User: The target is the DUF3077 domain-containing protein from the Pseudomonas aeruginosa group.

Target sequence: MTMLSPVNLDADITRQRLEAAFIKLRHLMHDSSDQKRQQYHGMAQGVLIAMHAVMLLDDAVFDSRTAELASEL

Starting nanobody, numbered sequentially along the chain: DVQLVESGGGLVQPGGSLRLSCAASGFTSSINLMGWFRQAPGKEREFIGAITIIRGIIWYAYSEKGRFTISRDNSKNTLYLQMNSLRPEDTAVYYCAAVTANFKTITFSVYWGQGTLVTVSS

The predicted pose of the binder on its target:
Amino acid sequence: MTMLSPVNLDADITRQRLEAAFIKLRHLMHDSSDQKRQQYHGMAQGVLIAMHAVMLLDDAVFDSRTAELASEL
Amino acid sequence: DVQLVESGGGLVQPGGSLRLSCAASGFTSSINLMGWFRQAPGKEREFIGAITIIRGIIWYAYSEKGRFTISRDNSKNTLYLQMNSLRPEDTAVYYCAAVTANFKTITFSVYWGQGTLVTVSS
Repeated sequence: MTMLSPVNLDADITRQRLEAAFIKLRHLMHDSSDQKRQQYHGMAQGVLIAMHAVMLLDDAVFDSRTAELASEL
Repeated sequence: DVQLVESGGGLVQPGGSLRLSCAASGFTSSINLMGWFRQAPGKEREFIGAITIIRGIIWYAYSEKGRFTISRDNSKNTLYLQMNSLRPEDTAVYYCAAVTANFKTITFSVYWGQGTLVTVSS
């Protein structure tokens, strides 16, 4: 019988890494057009969704960043 | 015991459809996020899509372009992946993942299932 072993992640380090990834992906989106721009937008939005789902962003910040990112597409 | 068990994989012809299931059991903390990944032979594991549990927000990797649909059965704590218009390139082991947040230990835990093989071949 195989027991699941999770990968445990420090919350503060994970927050810092996700914020850095979001900033980088948003930058790549701004430097891209057409299909690549849509890809980077989706990746950046995915980072926001994940951060919000694990409570690293509150509702107000999530909604604000989501709207801002969408306006920049 | 915490378990994520994928099922529904198998052999399917190009153009066909397949529905994968991932049953989650034994979790004592609330699951915050569940998702699907796949890994083809010789390639890195690839994100397909995910759903947030409390709000039900679904998002997909851009490359999937509407062929795959994620859904969840709240009563059974089961995640689904509906795959349509399958191509040989979709051949891979498909994995379910779940993320929990533990604010007492200030950690996130990522749980992976064992995987289910999907083969798309003539």

Model: The structures and binding effects described here may be plausible, but all are computed and none is measured.

User: For the first round, would Asn32Asp make the binder better?

Model: Probably not; it looks worse than the starting design, which stays the reference. In CDR1, Asn32 hydrogen-bonds to the backbone of target Ala53 and rests against target Val54. With aspartate, the binder has no reliable predicted pose. Aspartate is similar in shape, but its charged side chain cannot donate a hydrogen bond, which may explain the loss.

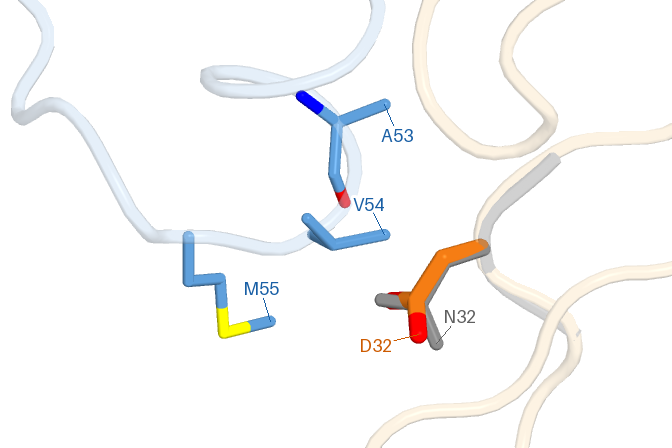
Asn32Asp overlaid on the reference pose, with the old side chain in gray, the new one in orange, and target Ala53, Val54 and Met55 in blue. In every panel, a dashed line is a polar contact in that particular model; the description keeps to bonds found in a majority of the models.

User: What's the likely effect of Ile106Leu?

Model: A loss in predicted binding. Ile106, in CDR3, forms a backbone-to-backbone hydrogen bond with target Ala11, whereas the leucine variant cannot be placed with confidence. Leucine offers the same backbone groups, so the contacts don't explain this result.

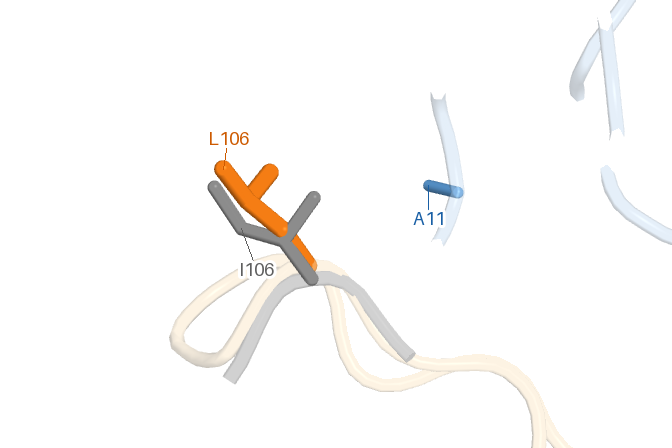
Ile106Leu beside target Ala11.

User: If I drop Ile54Arg from the panel, would I miss a better binder?

Model: Yes, keep it; it is predicted to bind better. Ile54, in CDR2, has no lasting contact with the target. Arginine hydrogen-bonds to target His52 and forms a salt bridge with target Asp59, so its length and positive charge appear to suit a polar patch that isoleucine leaves unused. The Arg54 design becomes the reference.

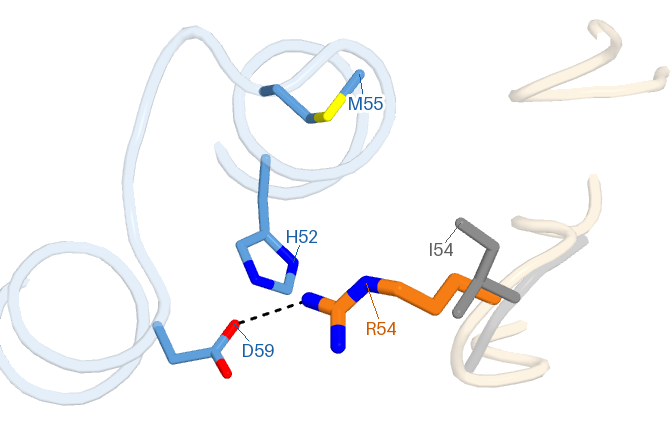
Ile54Arg with target His52, Met55 and Asp59.

User: Would Arg54Lys improve on that?

Model: Probably not; it looks worse. Lysine keeps the positive charge but holds neither the hydrogen bond to target His52 nor the salt bridge to Asp59. Charge alone seems insufficient, perhaps because engaging both partners takes arginine's longer reach and broad guanidinium group. Arg54 stays.

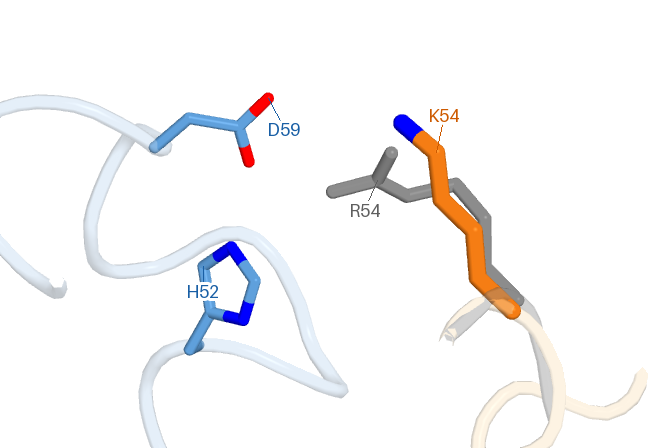
Arg54Lys near target His52 and Asp59.

User: What should I expect from Arg54Ser?

Model: Binding is expected to fall. Both of arginine's contacts, with target His52 and Asp59, disappear, and nothing steady replaces them. Serine can form hydrogen bonds, but it is uncharged and probably too short to span the gap.

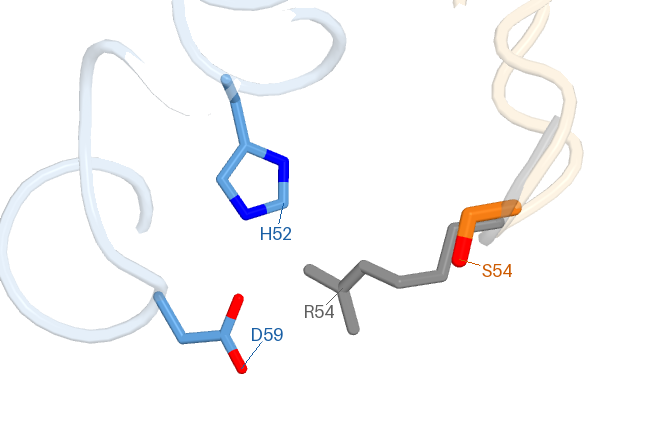
Arg54Ser near target His52 and Asp59.

User: Suppose I leave out Val110Ile. Would I be passing over a better binder?

Model: No, its predicted binding is about the same, so the reference keeps valine. In CDR3, Val110 pairs its backbone with that of target Val7, on a strand. Isoleucine preserves that hydrogen bond and adds packing against target Leu9. Both residues are beta-branched and suit an extended backbone, which may matter more here than the extra contact.

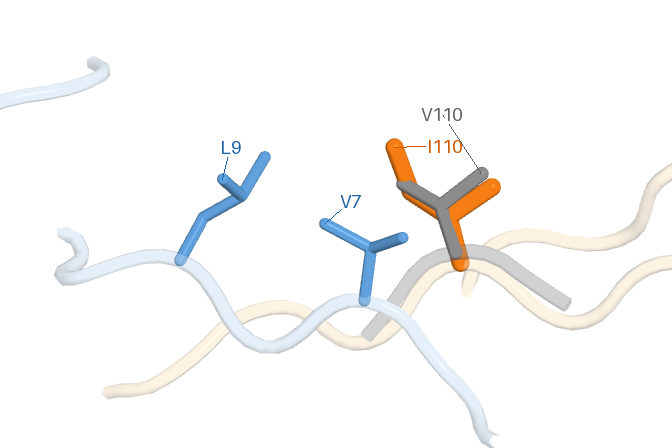
Val110Ile alongside target Val7 and Leu9.

User: Would Arg55Gly make the binder better?

Model: Probably not; it looks far worse. In the reference, Arg55 of CDR2 lies against target His52 and forms salt bridges with target Asp59 and Asp63. The glycine variant yields no trustworthy pose. Removing the side chain takes away a partner for those acidic residues and may also loosen the loop.

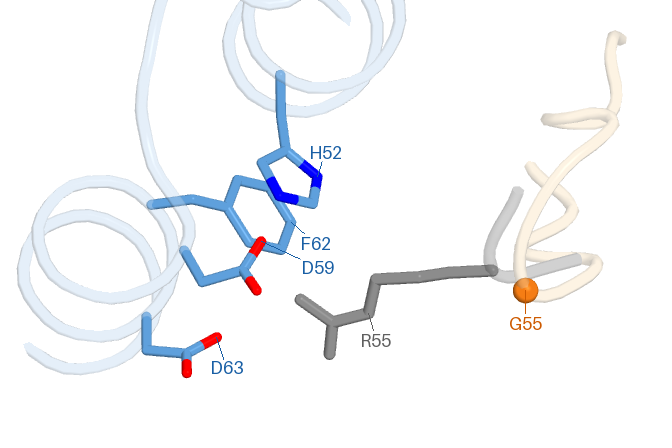
Arg55Gly overlaid on the reference pose, with target His52, Asp59, Phe62 and Asp63.

User: What's the likely effect of Val110Tyr?

Model: Likely a loss, according to the prediction. Valine supports the backbone hydrogen bond to target Val7, but with tyrosine the binder's placement becomes uncertain. Since isoleucine is tolerated, one reading is that this strand pairing accepts a little extra bulk but does less well with a large ring in place of a beta-branched side chain.

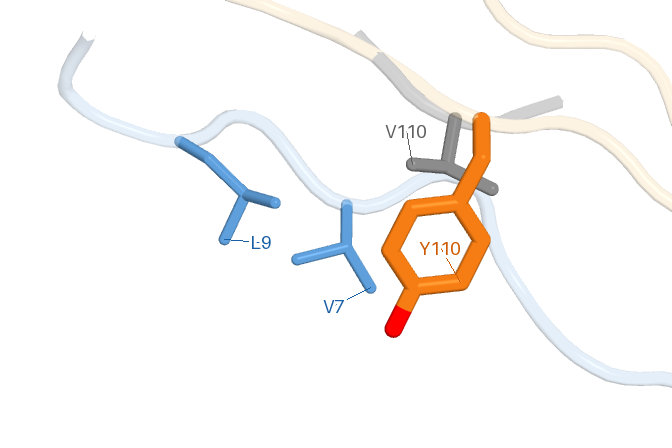
Val110Tyr alongside target Val7 and Leu9.

User: Would dropping Thr52Phe mean missing a better binder?

Model: No, drop it; predicted binding declines sharply. The binder's Thr52, in CDR2, sits against Ala53 on a target helix, and no dependable pose emerges with phenylalanine. Packing against an alanine implies a close approach, so there is probably too little room for the ring.

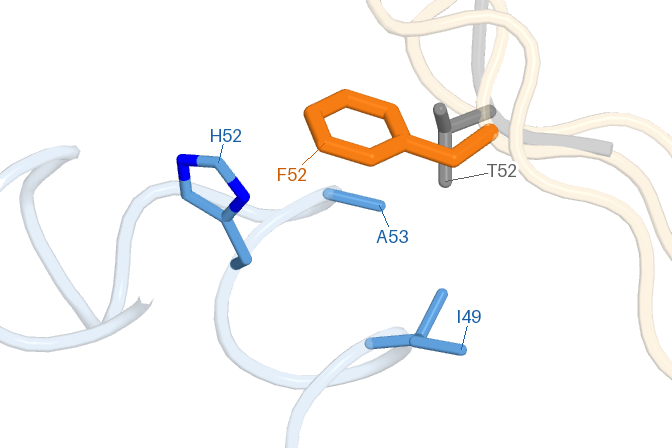
Thr52Phe with target Ile49, His52 and Ala53.

User: Would Phe108Ile give a better binder?

Model: Probably, yes; the modelled binding improves. Phe108, in CDR3, makes a backbone hydrogen bond with target Leu9 and touches target Ala11, Thr14, Val54 and Leu56. Isoleucine keeps the bond and most of that packing, giving up Leu56 and now resting against Leu9. Elsewhere, binder Ala101 gains contact with target Val54, and binder Thr107 with target Asn8. The smaller hydrophobic side chain may let the loop settle more snugly. Ile108 joins Arg54 in the reference.

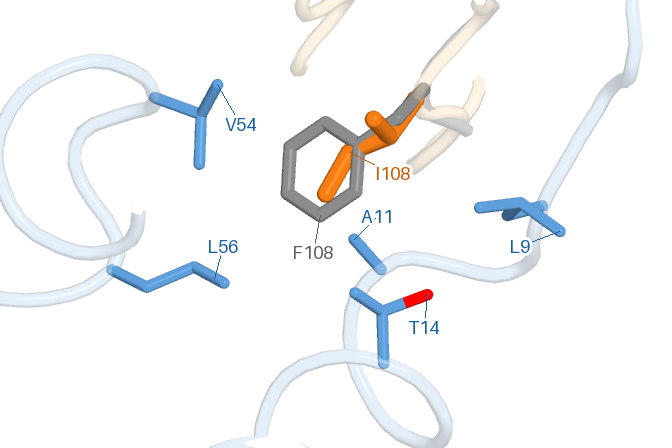
Phe108Ile among target Leu9, Ala11, Thr14, Val54 and Leu56.

User: What is Ile57Ser likely to do?

Model: It brings a large loss in predicted binding. Ile57, in CDR2, nestles against target Ile49 and Phe62, while serine only grazes Ile49. A small polar side chain presumably leaves this hydrophobic patch poorly covered.

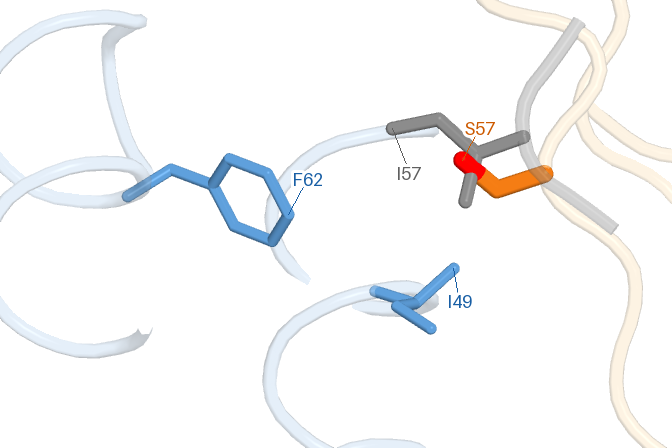
Ile57Ser with target Ile49 and Phe62.

User: If I skip Tyr111Val, would I miss an improvement?

Model: No, skip it; binding is predicted to be much weaker. Tyr111, in CDR3, lies against target Pro6, and valine makes no consistent target contact. A new contact between binder Tyr95 and target Leu4 does not make up for it. Aromatic rings pack well against proline, and valine probably lacks the reach and flat face to substitute.

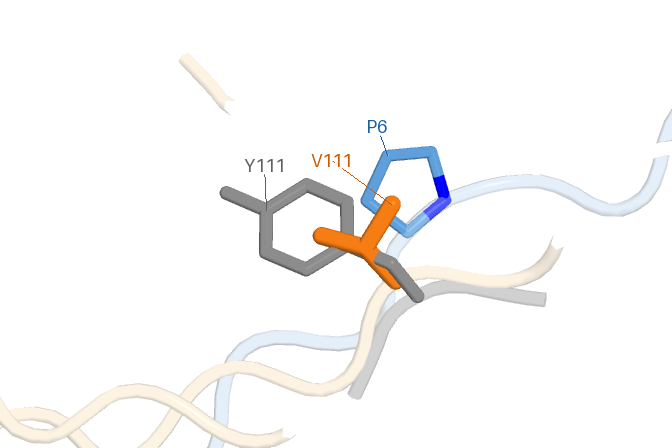
Tyr111Val beside target Pro6.

User: With Ile108 now in place, would Arg54Lys make the binder better?

Model: Probably not; it looks worse in this round too. Lysine again loses the hydrogen bond to target His52 and the salt bridge to Asp59, with no stable replacement. The preference for arginine holds with either residue at binder position 108.

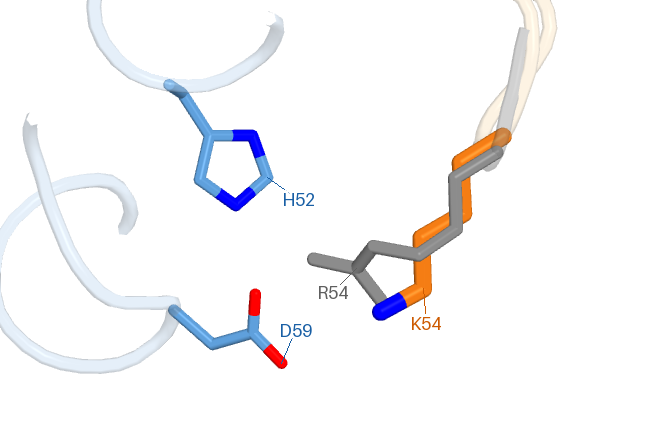
Arg54Lys in the Ile108 design, near target His52 and Asp59.

User: What's the likely effect of Arg55Tyr?

Model: A steep fall in predicted binding. Arginine lies against target His52 and pairs with Asp59 and Asp63, whereas the tyrosine variant has no convincing placement. Tyrosine offers bulk but no positive charge. Taken with the glycine result, this suggests that the salt bridges are central to what Arg55 contributes.

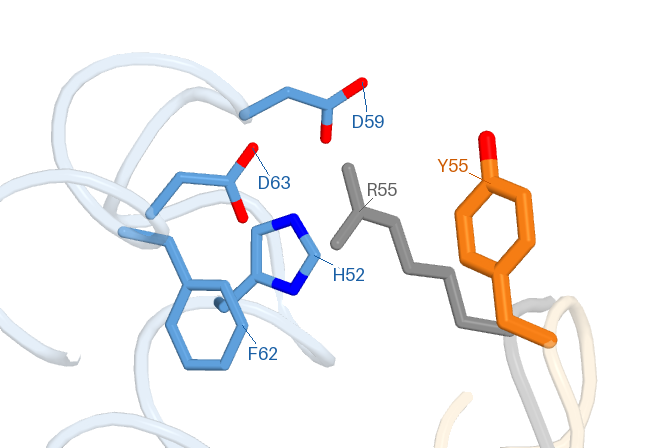
Arg55Tyr overlaid on the reference pose, with target His52, Asp59, Phe62 and Asp63.

User: Would leaving Val110Gln off the panel cost me a better binder?

Model: No, leave it off; computed binding declines. Glutamine retains the backbone hydrogen bond to target Val7, so the contacts alone don't account for the loss. A preference for compact, beta-branched side chains would fit the series, with valine and isoleucine comparable and tyrosine and glutamine behind.

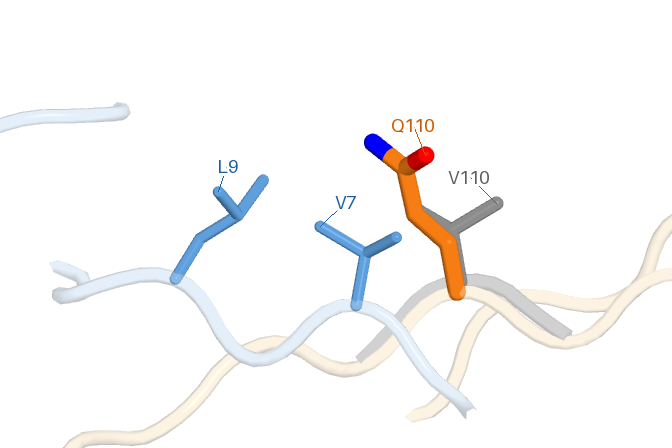
Val110Gln alongside target Val7 and Leu9.

User: Would Ile106Asn make the binder better?

Model: Probably, yes, and by a large predicted margin. In the current reference, Ile106 both packs against target Ala11 and shares a backbone hydrogen bond with it. Asparagine keeps these contacts and adds hydrogen bonds to target Asp10 and Asp12. Its amide can donate to those acidic neighbours, as neither isoleucine nor leucine can, which plausibly explains the gain. Asn106 is carried into the reference.

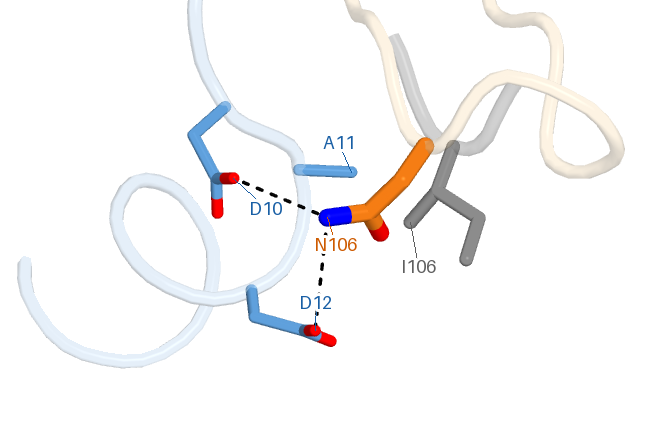
Ile106Asn with target Asp10, Ala11 and Asp12.

User: What effect would you expect from Asn32Val?

Model: A predicted loss in binding, so Asn32 stays. Valine touches target Ala53 and Val54 but lacks asparagine's hydrogen bond to the Ala53 backbone. Other contacts shift too: binder Ser109 gains one with target Pro6, while binder Gln3, Ala101 and Phe103 lose theirs with target Met3, Val54 and Ala11, respectively. Neither valine nor aspartate has a side-chain hydrogen-bond donor, which may be why both fall short.

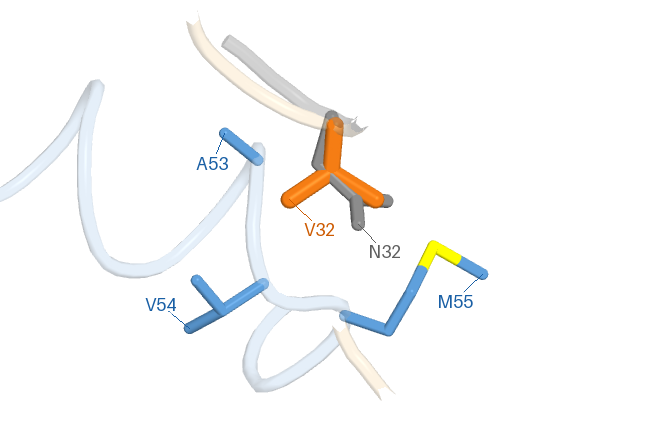
Asn32Val with target Ala53, Val54 and Met55.

User: Which design ranks highest overall?

Model: The one combining Ile54Arg, Phe108Ile and Ile106Asn. It is predicted to bind far better than the starting nanobody, and its interface is modelled with confidence.

Its sequence: DVQLVESGGGLVQPGGSLRLSCAASGFTSSINLMGWFRQAPGKEREFIGAITIRRGIIWYAYSEKGRFTISRDNSKNTLYLQMNSLRPEDTAVYYCAAVTANFKTNTISVYWGQGTLVTVSS

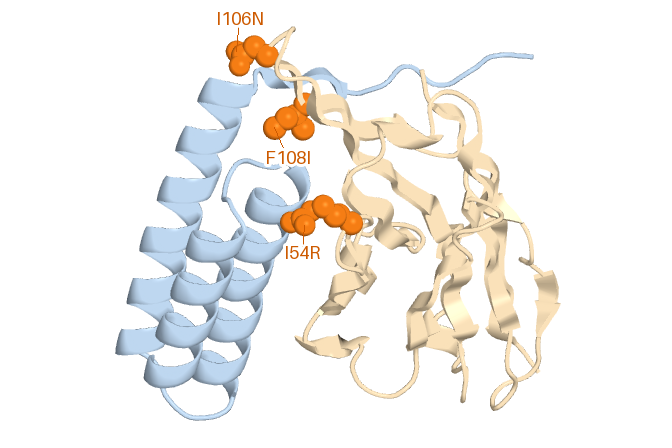
The whole final complex, with the target in pale blue, the binder in pale orange, and the side chains changed by Ile54Arg, Ile106Asn and Phe108Ile as orange spheres.

User: So what does this target want from a binder?

Model: Against the target's helices, the predictions favor arginine at binder positions 54 and 55, both engaging target His52 and Asp59, with Arg55 also reaching target Asp63. They favor a hydrophobic residue at 57 to cover target Ile49 and Phe62, a small one at 52 opposite target Ala53, and a donor such as Asn32 for that alanine's backbone.

Along the target's strand, CDR3 pairs through its backbone at positions 106, 108 and 110. The favored side chains are asparagine at 106 for target Asp10 and Asp12, isoleucine at 108 for hydrophobic packing, and valine or isoleucine at 110, followed by the Tyr111 ring against target Pro6. Binder Trp59, Tyr62 and Phe103 are among the other residues in contact, but no round tests their importance.

The largest predicted losses come from replacing Arg55, putting a bulky ring at 52, making 57 small and polar, or removing the ring at 111. The predictions also argue against lysine or serine at 54, aspartate or valine at 32, leucine at 106, and tyrosine or glutamine at 110, even though several of those changes look conservative.